Side-chain preferences of an antibody Fv against a DUF2809 protein

The target is a DUF2809 domain-containing protein from Alicyclobacillus, and the binder is an antibody Fv of 223 residues.

Target sequence: MRFLKPRWVCRIVGWLYAALGAAGTLSRDLGLYFRFTPVEAYLYLGLGVWAIWAARQRTRTSVLALLGVGMVSFAWALSPWIGLPAPVLRALGSQQPLDLLIRELVAIWGIGTAVKAVTDWRASHRSTTS

Starting design: VH: QVQLQESGPGLVKPSETLSLTCTVSGFSFFYYIDHWVRQAPGKGLEWLGVIYSGGGAQYNTPFTSRLTISVDTSKNQFSLKLSSVTAADTAVYYCARDEYLAIPHWGQGTLVTVSS VL: EIVLTQSPDFQSVTPKEKVTITCRASQSVFFLLHWYQQKPDQSPKLLIKHATTLQSGIPSRFSGSGSGTDFTLTINSLEAEDAATYYCQQHLFYPLTFGQGTKLEIK

Predicted complex (target, then binder):
Amino acid sequence: MRFLKPRWVCRIVGWLYAALGAAGTLSRDLGLYFRFTPVEAYLYLGLGVWAIWAARQRTRTSVLALLGVGMVSFAWALSPWIGLPAPVLRALGSQQPLDLLIRELVAIWGIGTAVKAVTDWRASHRSTTS
Amino acid sequence: QVQLQESGPGLVKPSETLSLTCTVSGFSFFYYIDHWVRQAPGKGLEWLGVIYSGGGAQYNTPFTSRLTISVDTSKNQFSLKLSSVTAADTAVYYCARDEYLAIPHWGQGTLVTVSS
Amino acid sequence: EIVLTQSPDFQSVTPKEKVTITCRASQSVFFLLHWYQQKPDQSPKLLIKHATTLQSGIPSRFSGSGSGTDFTLTINSLEAEDAATYYCQQHLFYPLTFGQGTKLEIK
Repeated sequence: MRFLKPRWVCRIVGWLYAALGAAGTLSRDLGLYFRFTPVEAYLYLGLGVWAIWAARQRTRTSVLALLGVGMVSFAWALSPWIGLPAPVLRALGSQQPLDLLIRELVAIWGIGTAVKAVTDWRASHRSTTS
Repeated sequence: QVQLQESGPGLVKPSETLSLTCTVSGFSFFYYIDHWVRQAPGKGLEWLGVIYSGGGAQYNTPFTSRLTISVDTSKNQFSLKLSSVTAADTAVYYCARDEYLAIPHWGQGTLVTVSS
Repeated sequence: EIVLTQSPDFQSVTPKEKVTITCRASQSVFFLLHWYQQKPDQSPKLLIKHATTLQSGIPSRFSGSGSGTDFTLTINSLEAEDAATYYCQQHLFYPLTFGQGTKLEIK
């Protein structure tokens, strides 16, 4: 199940977010699908670069990055529901249905992969430490 | 089930502000997404905007300067204010509730006429 | 803004025949397209959600198909009560947009 391997997931998510962030940092629209704020672009780029770097490191590093990227993406996706001030919501970027779906998918996939990796690691260590 | 009911004045003078309230009853989740949609007589449906239970809102482009959507979670209500109305704003106004990126629940609609 | 173009604009159909209404999006909306029925002086009623899923309480003679840019609503055995105007609506990008409508009439 390659889609649950921490390094592979980290690579895919990393390049997706880095591409979105790079487009937004260069102030270019991706046609009619995406419009970016500066904060949105920097969040995508920073999380993307972090995940790409982590995918080249040890699996533990990829797991930590997936937890971080996943938790930030989850909070970002929930932002319209949690009562933030209007200027903050505007800075965090679009609440388009596509944007929310992407951020939720990344959150679920990243956190789910990281949790599975931790539980597999703990099970392996329980059996080897007795 | 979730039910929505629009309320507000049916007649508004030009240049004044159209104000409508949607009251939601029945079972609903703590987190919700609600929409305003209008339909001019004999015309198609036009989406006006969306509001999230936390107060996040987005508006259709022609209305960004005139339209405000707000929510009052303590009263299970959300509202619409459209300023500087003209005869072109005469329509049936619907409130509706989003479920899983679909809109299964609609109010009955209220006709608002803009006339001197 | 995503433009939805329905075809035909109007159709008069004999009862118990099969009816097909199409909706074309100006760009891909994946599966986030819905079909509504609206009778005169009534609010829209959701028929099909997410391109293919039948809404609870809707007769099984209604079905939806398609993805991406081309979508179809099918009524397999038309009944007199199905005379109404039908709209497609995309839910992928704000502003949410509706097709121009297809008026269905019984002969």

The site combines helical residues (L78, P80, W81, I82, A86, L89, P97, L98, L101 and E104) with loop residues (L32, Y33, G83, L84, P85, Q95 and Q96), and is largely hydrophobic. Target residues carry no prefix, while H: and L: mark the binder's heavy and light chains. Numbering runs sequentially along each chain and follows no antibody scheme. All structures and changes in binding are computed predictions, unconfirmed by experiment. Each variant is built on the current lead, initially the starting design, and compared with it.

(1) H:Y31→F/H:S53→K gives a predicted gain. In CDR-H1, the tyrosine rests against W81, whereas phenylalanine reaches both W81 and L78. Position H:53, in CDR-H2, only grazes W81 as either serine or lysine, and elsewhere L:Q27 loses its contact with Y33. Removing the hydroxyl plausibly suits the ring to this nonpolar patch, although the two mutations are not tested separately. Both are carried forward.

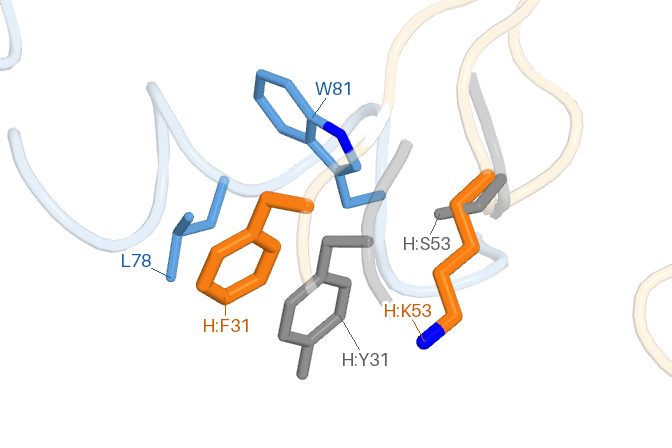
H:Y31→F/H:S53→K beside L78 and W81, with old side chains in gray, new ones in orange and target residues in blue. The close-ups each come from a single predicted structure, whose polar contacts are dashed; the text goes by what most predictions agree on, which may be fewer bonds.

(2) H:G54→I produces a large predicted loss. This CDR-H2 glycine forms a main-chain hydrogen bond with the backbone of W81, and with isoleucine the complex can no longer be modelled reliably. So close an approach probably leaves no room for a branched side chain, or requires a conformation that glycine adopts more easily. The glycine stays.

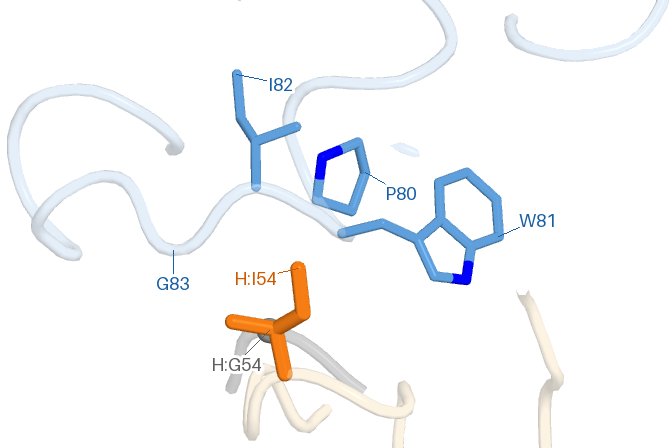
H:G54→I with target residues P80, W81, I82 and G83.

(3) H:S28→T/H:Q58→N leaves predicted binding essentially unchanged. Neither residue at H:28, in CDR-H1, contacts the target consistently. In CDR-H2, the glutamine skims S94, Q95 and Q96, while asparagine forms a hydrogen bond to the S94 backbone. The new bond brings no evident benefit, perhaps because it merely replaces one to water. Neither mutation is retained.

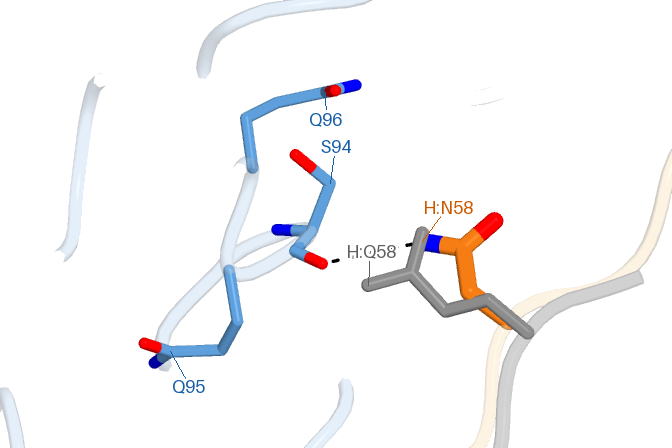
H:Q58→N near target residues S94, Q95 and Q96.

(4) A predicted loss follows from H:F31→Y/L:L32→R. The restored tyrosine keeps W81 but gives up L78, and position L:32, in CDR-L1, has only marginal contact with L101 before and after. The binder shifts: H:L101 moves from target L101 to W81, L:F30 meets L101, and both H:Y32 and H:Y52 lose interactions with W81. Either the hydroxyl or the new charge could be unwelcome among nonpolar neighbours. The current lead stands.

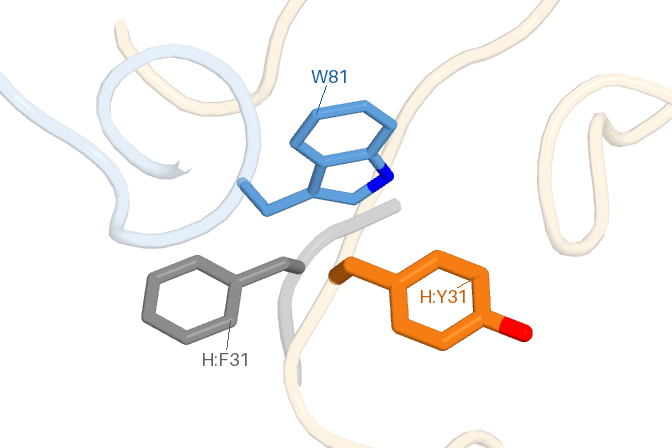
H:F31→Y beside W81, with the previous binder superimposed on the new pose.

(5) For L:L92→F/L:F93→W, the predicted loss is large. In the current lead, L:L92 lies against L98 and shares a backbone hydrogen bond with it, while L:F93 contacts target L32, Y33 and L98. Enlarging both CDR-L3 residues leaves no dependable binding geometry. Crowding near the backbone bond is a reasonable inference, but this variant cannot assign it to either mutation. Both are discarded.

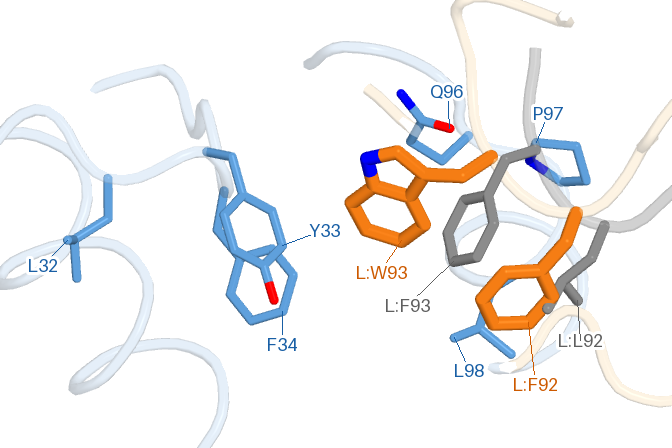
L:L92→F/L:F93→W among target residues L32, Y33, F34, Q96, P97 and L98.

(6) L:S28→V is predicted to be neutral. The CDR-L1 serine only brushes Y33, and valine makes no persistent contact, so its added hydrophobic surface apparently goes unused. L:F93 also loses contact with target L32, at no evident cost. The serine is kept.

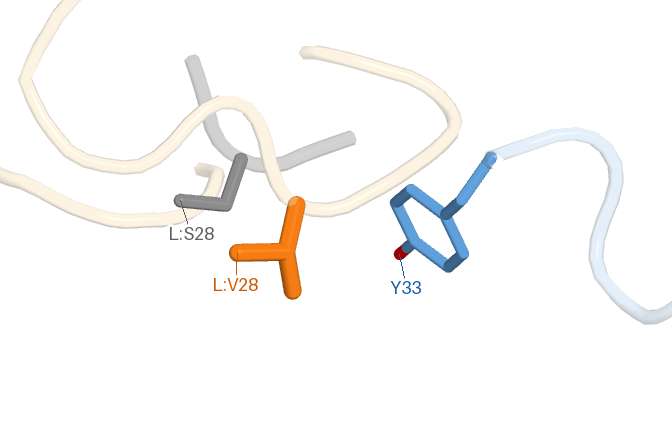
L:S28→V shown with target Y33.

(7) H:F31→R/L:F93→N results in a predicted loss. Arginine trades the ring's contacts with L78 and W81 for a salt bridge to E104. Asparagine gives up the packing against target L32, Y33 and L98, and sits loosely by Y33, R35 and Q95 to P97. The binder repositions, bringing H:L101 and L:L32 onto L98 and moving the backbone bond of L:Y94 from Q96 to Q95. The backbone bonds from H:Y32 to W81 and from L:L92 to L98 disappear. The salt bridge and other new contacts seem insufficient to repay these losses, and the variant is set aside.

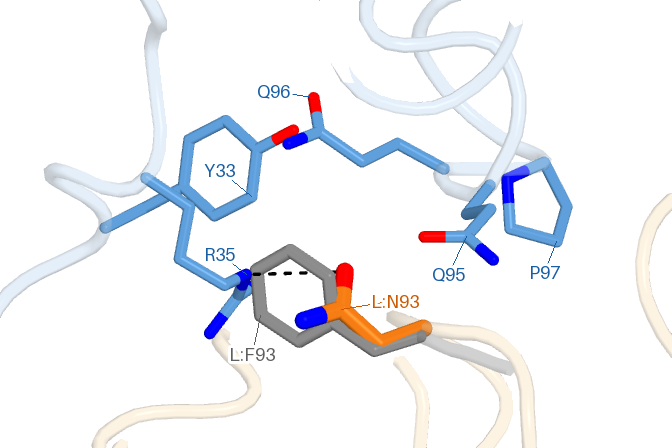
L:F93→N with Y33, R35, Q95, Q96 and P97, the previous binder overlaid on the new pose.

(8) With L:Q27→V, predicted binding stays about level. The CDR-L1 glutamine lies against target L32, whereas valine makes only glancing contact with Y33, and L:F93 loses its contact with target L32. Valine may be too short for its nonpolar character to pay off here. The current lead is unchanged.

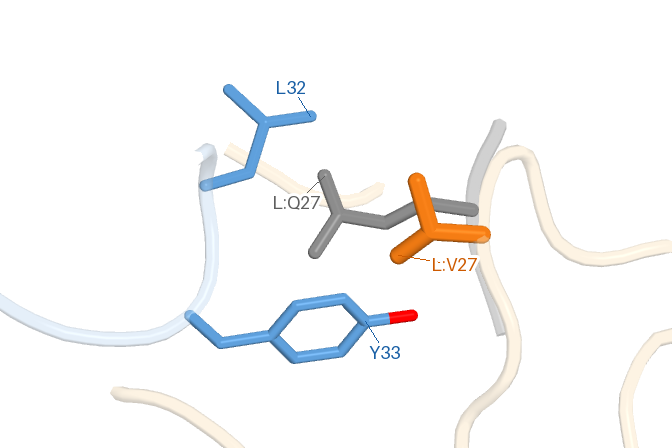
L:Q27→V beside target L32 and Y33.

(9) H:Q58→Y/L:L92→F incurs a large predicted loss. The glutamine has only slight contact with S94 to Q96, while the leucine engages L98 through both side chain and backbone. After mutation, the binder cannot be placed with confidence. Because variant 5 shares L:L92→F and fares similarly, an oversized ring at L:92 is the likeliest cause, though it is never tested alone. Neither mutation is adopted.

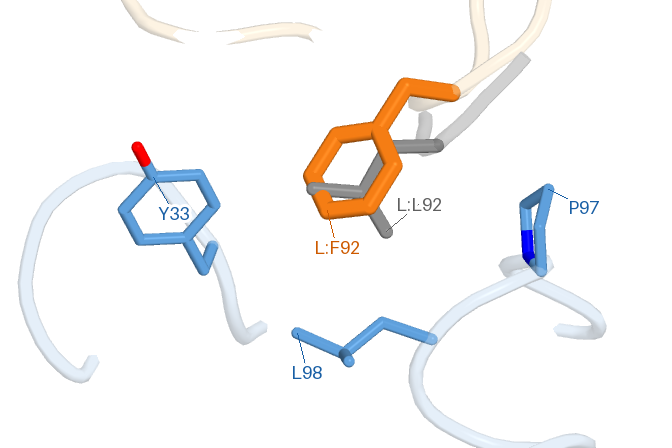
L:L92→F with target residues Y33, P97 and L98.

(10) L:F30→L/L:F93→L yields a large predicted gain. At L:30, in CDR-L1, a faint contact with L98 vanishes. At L:93, leucine keeps Y33 and L98 while releasing target L32, and the L:S28 backbone gains a hydrogen bond to Y33. A smaller side chain that remains hydrophobic may let the light-chain loops settle around Y33, which would fit the poorer results of variants carrying tryptophan or asparagine here. The share due to each mutation is unresolved, and both enter the current lead.

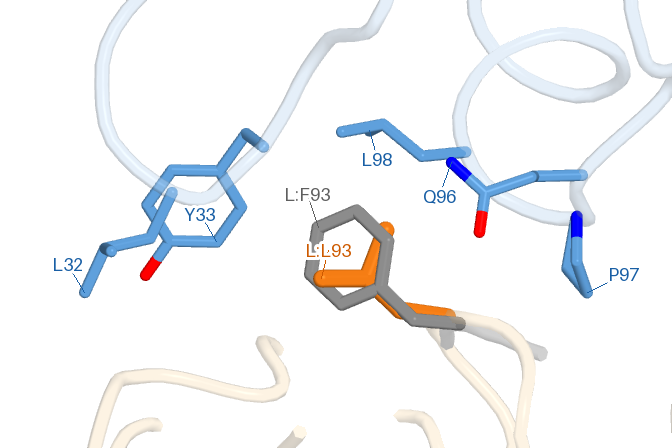
L:F93→L among target residues L32, Y33, Q96, P97 and L98.

(11) L:Q27→I brings a predicted gain. Both glutamine and isoleucine contact target L32 and Y33, but isoleucine offers them a wholly nonpolar surface. It also reaches further than valine, which may explain the contrast with variant 8, although that variant has a different background. Across the interface, H:F30 meets W81, H:K53 bonds to the W81 backbone and H:Y52 reaches L89, while H:Y32, H:I33 and H:Y52 lose interactions with W81. The gain may therefore not be purely local. The mutation is carried forward.

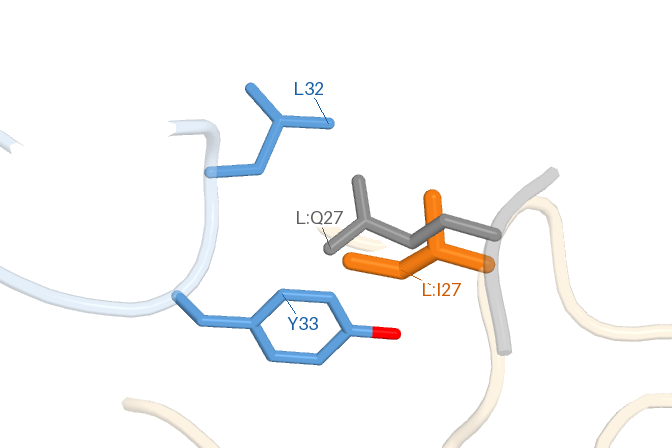
L:Q27→I beside target L32 and Y33.

(12) L:S28→R/L:L92→A leads to a large predicted loss. Both positions keep their backbone hydrogen bonds, to Y33 and L98 respectively, but alanine touches only L98 where leucine also covers Y33. The heavy-chain contacts around W81 revert to their arrangement before variant 11. Reduced burial of Y33 could account for the result, as could a bulky, charged arginine beside it. The current lead is retained.

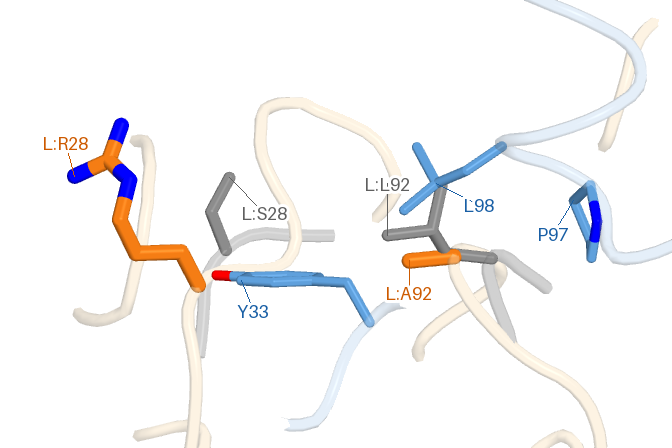
L:S28→R/L:L92→A with target residues Y33, P97 and L98.

(13) The outcome of H:Y32→R is a predicted loss. This CDR-H1 position scarcely meets W81 with either side chain, so its direct contacts do not explain the result. Nearby, H:F30 and H:K53 lose their hold on W81, while H:I33 regains contact. The tyrosine may support the surrounding loops in a way that arginine cannot, and it is kept.

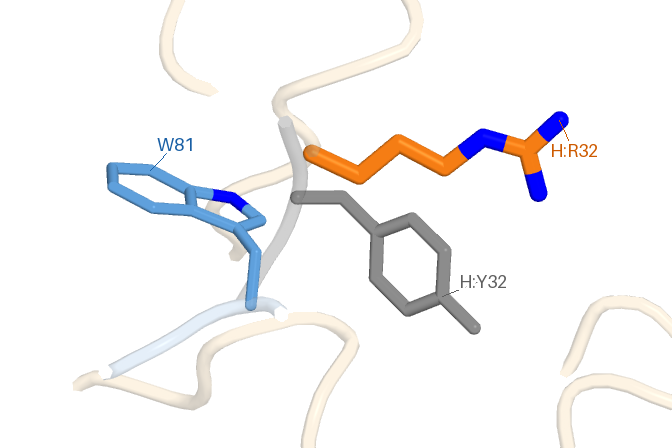
H:Y32→R near target W81.

(14) L:I27→Q/L:L32→F registers a predicted loss. Glutamine touches target L32 and bonds to its backbone, but lacks the isoleucine's contact with Y33. Position L:32 rests on L101 as either leucine or phenylalanine, and the heavy-chain contacts again return to their earlier arrangement. Reversing variant 11 plausibly explains the loss, leaving the effect of the phenylalanine uncertain. Neither mutation is kept.

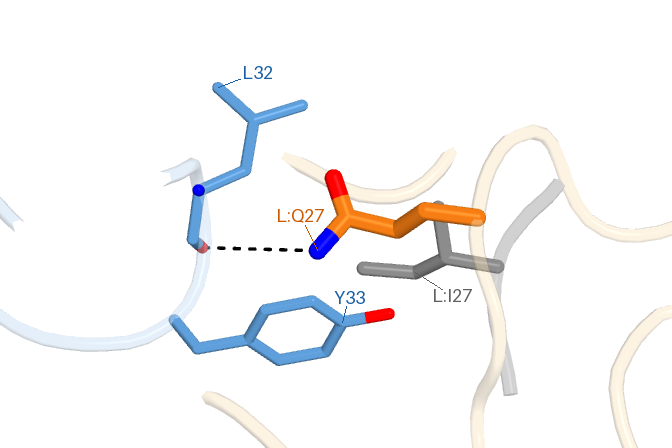
L:I27→Q beside target L32 and Y33.

The best design overall is variant 11, which carries H:Y31→F/H:S53→K/L:Q27→I/L:F30→L/L:F93→L. Its interface is modelled with confidence, and it shows a large predicted gain over the starting design.

Final design: VH: QVQLQESGPGLVKPSETLSLTCTVSGFSFFFYIDHWVRQAPGKGLEWLGVIYKGGGAQYNTPFTSRLTISVDTSKNQFSLKLSSVTAADTAVYYCARDEYLAIPHWGQGTLVTVSS VL: EIVLTQSPDFQSVTPKEKVTITCRASISVLFLLHWYQQKPDQSPKLLIKHATTLQSGIPSRFSGSGSGTDFTLTINSLEAEDAATYYCQQHLLYPLTFGQGTKLEIK

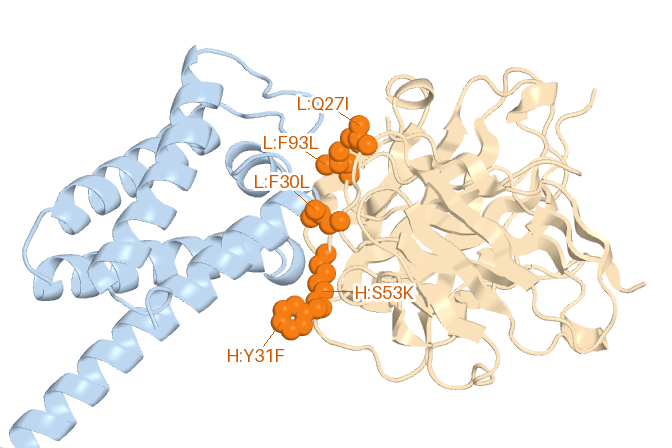
The final complex, with the target in pale blue, the binder in pale orange and side chains that differ from the start as orange spheres.

The predictions favor a binder that covers two hydrophobic regions with closely fitted side chains. Around W81, the preferred design uses the aromatic rings of H:F30, H:F31 and H:Y100, the last also hydrogen bonding to E104. H:K53 bonds to the W81 backbone, and H:Y52 covers P80 and L89. Glycine at H:54 and tyrosine at H:32 appear worth preserving, possibly for the shape they give these loops.

Around target L32, Y33 and L98, the predictions favor medium-sized aliphatic residues: isoleucine at L:27 and leucine at L:92 and L:93. Backbone hydrogen bonds from L:S28 to Y33, L:L92 to L98 and L:Y94 to Q96 accompany this packing, while H:L101, L:F31 and L:L32 cover target L101. Isoleucine at H:54 and arginine at H:32 are each disfavored on their own. With the caution due to paired mutations, the predictions also argue against phenylalanine or alanine at L:92, tryptophan or asparagine at L:93, and arginine at H:31, L:28 or L:32. On this surface, a new hydrogen bond or salt bridge is not expected to make up for lost hydrophobic contact.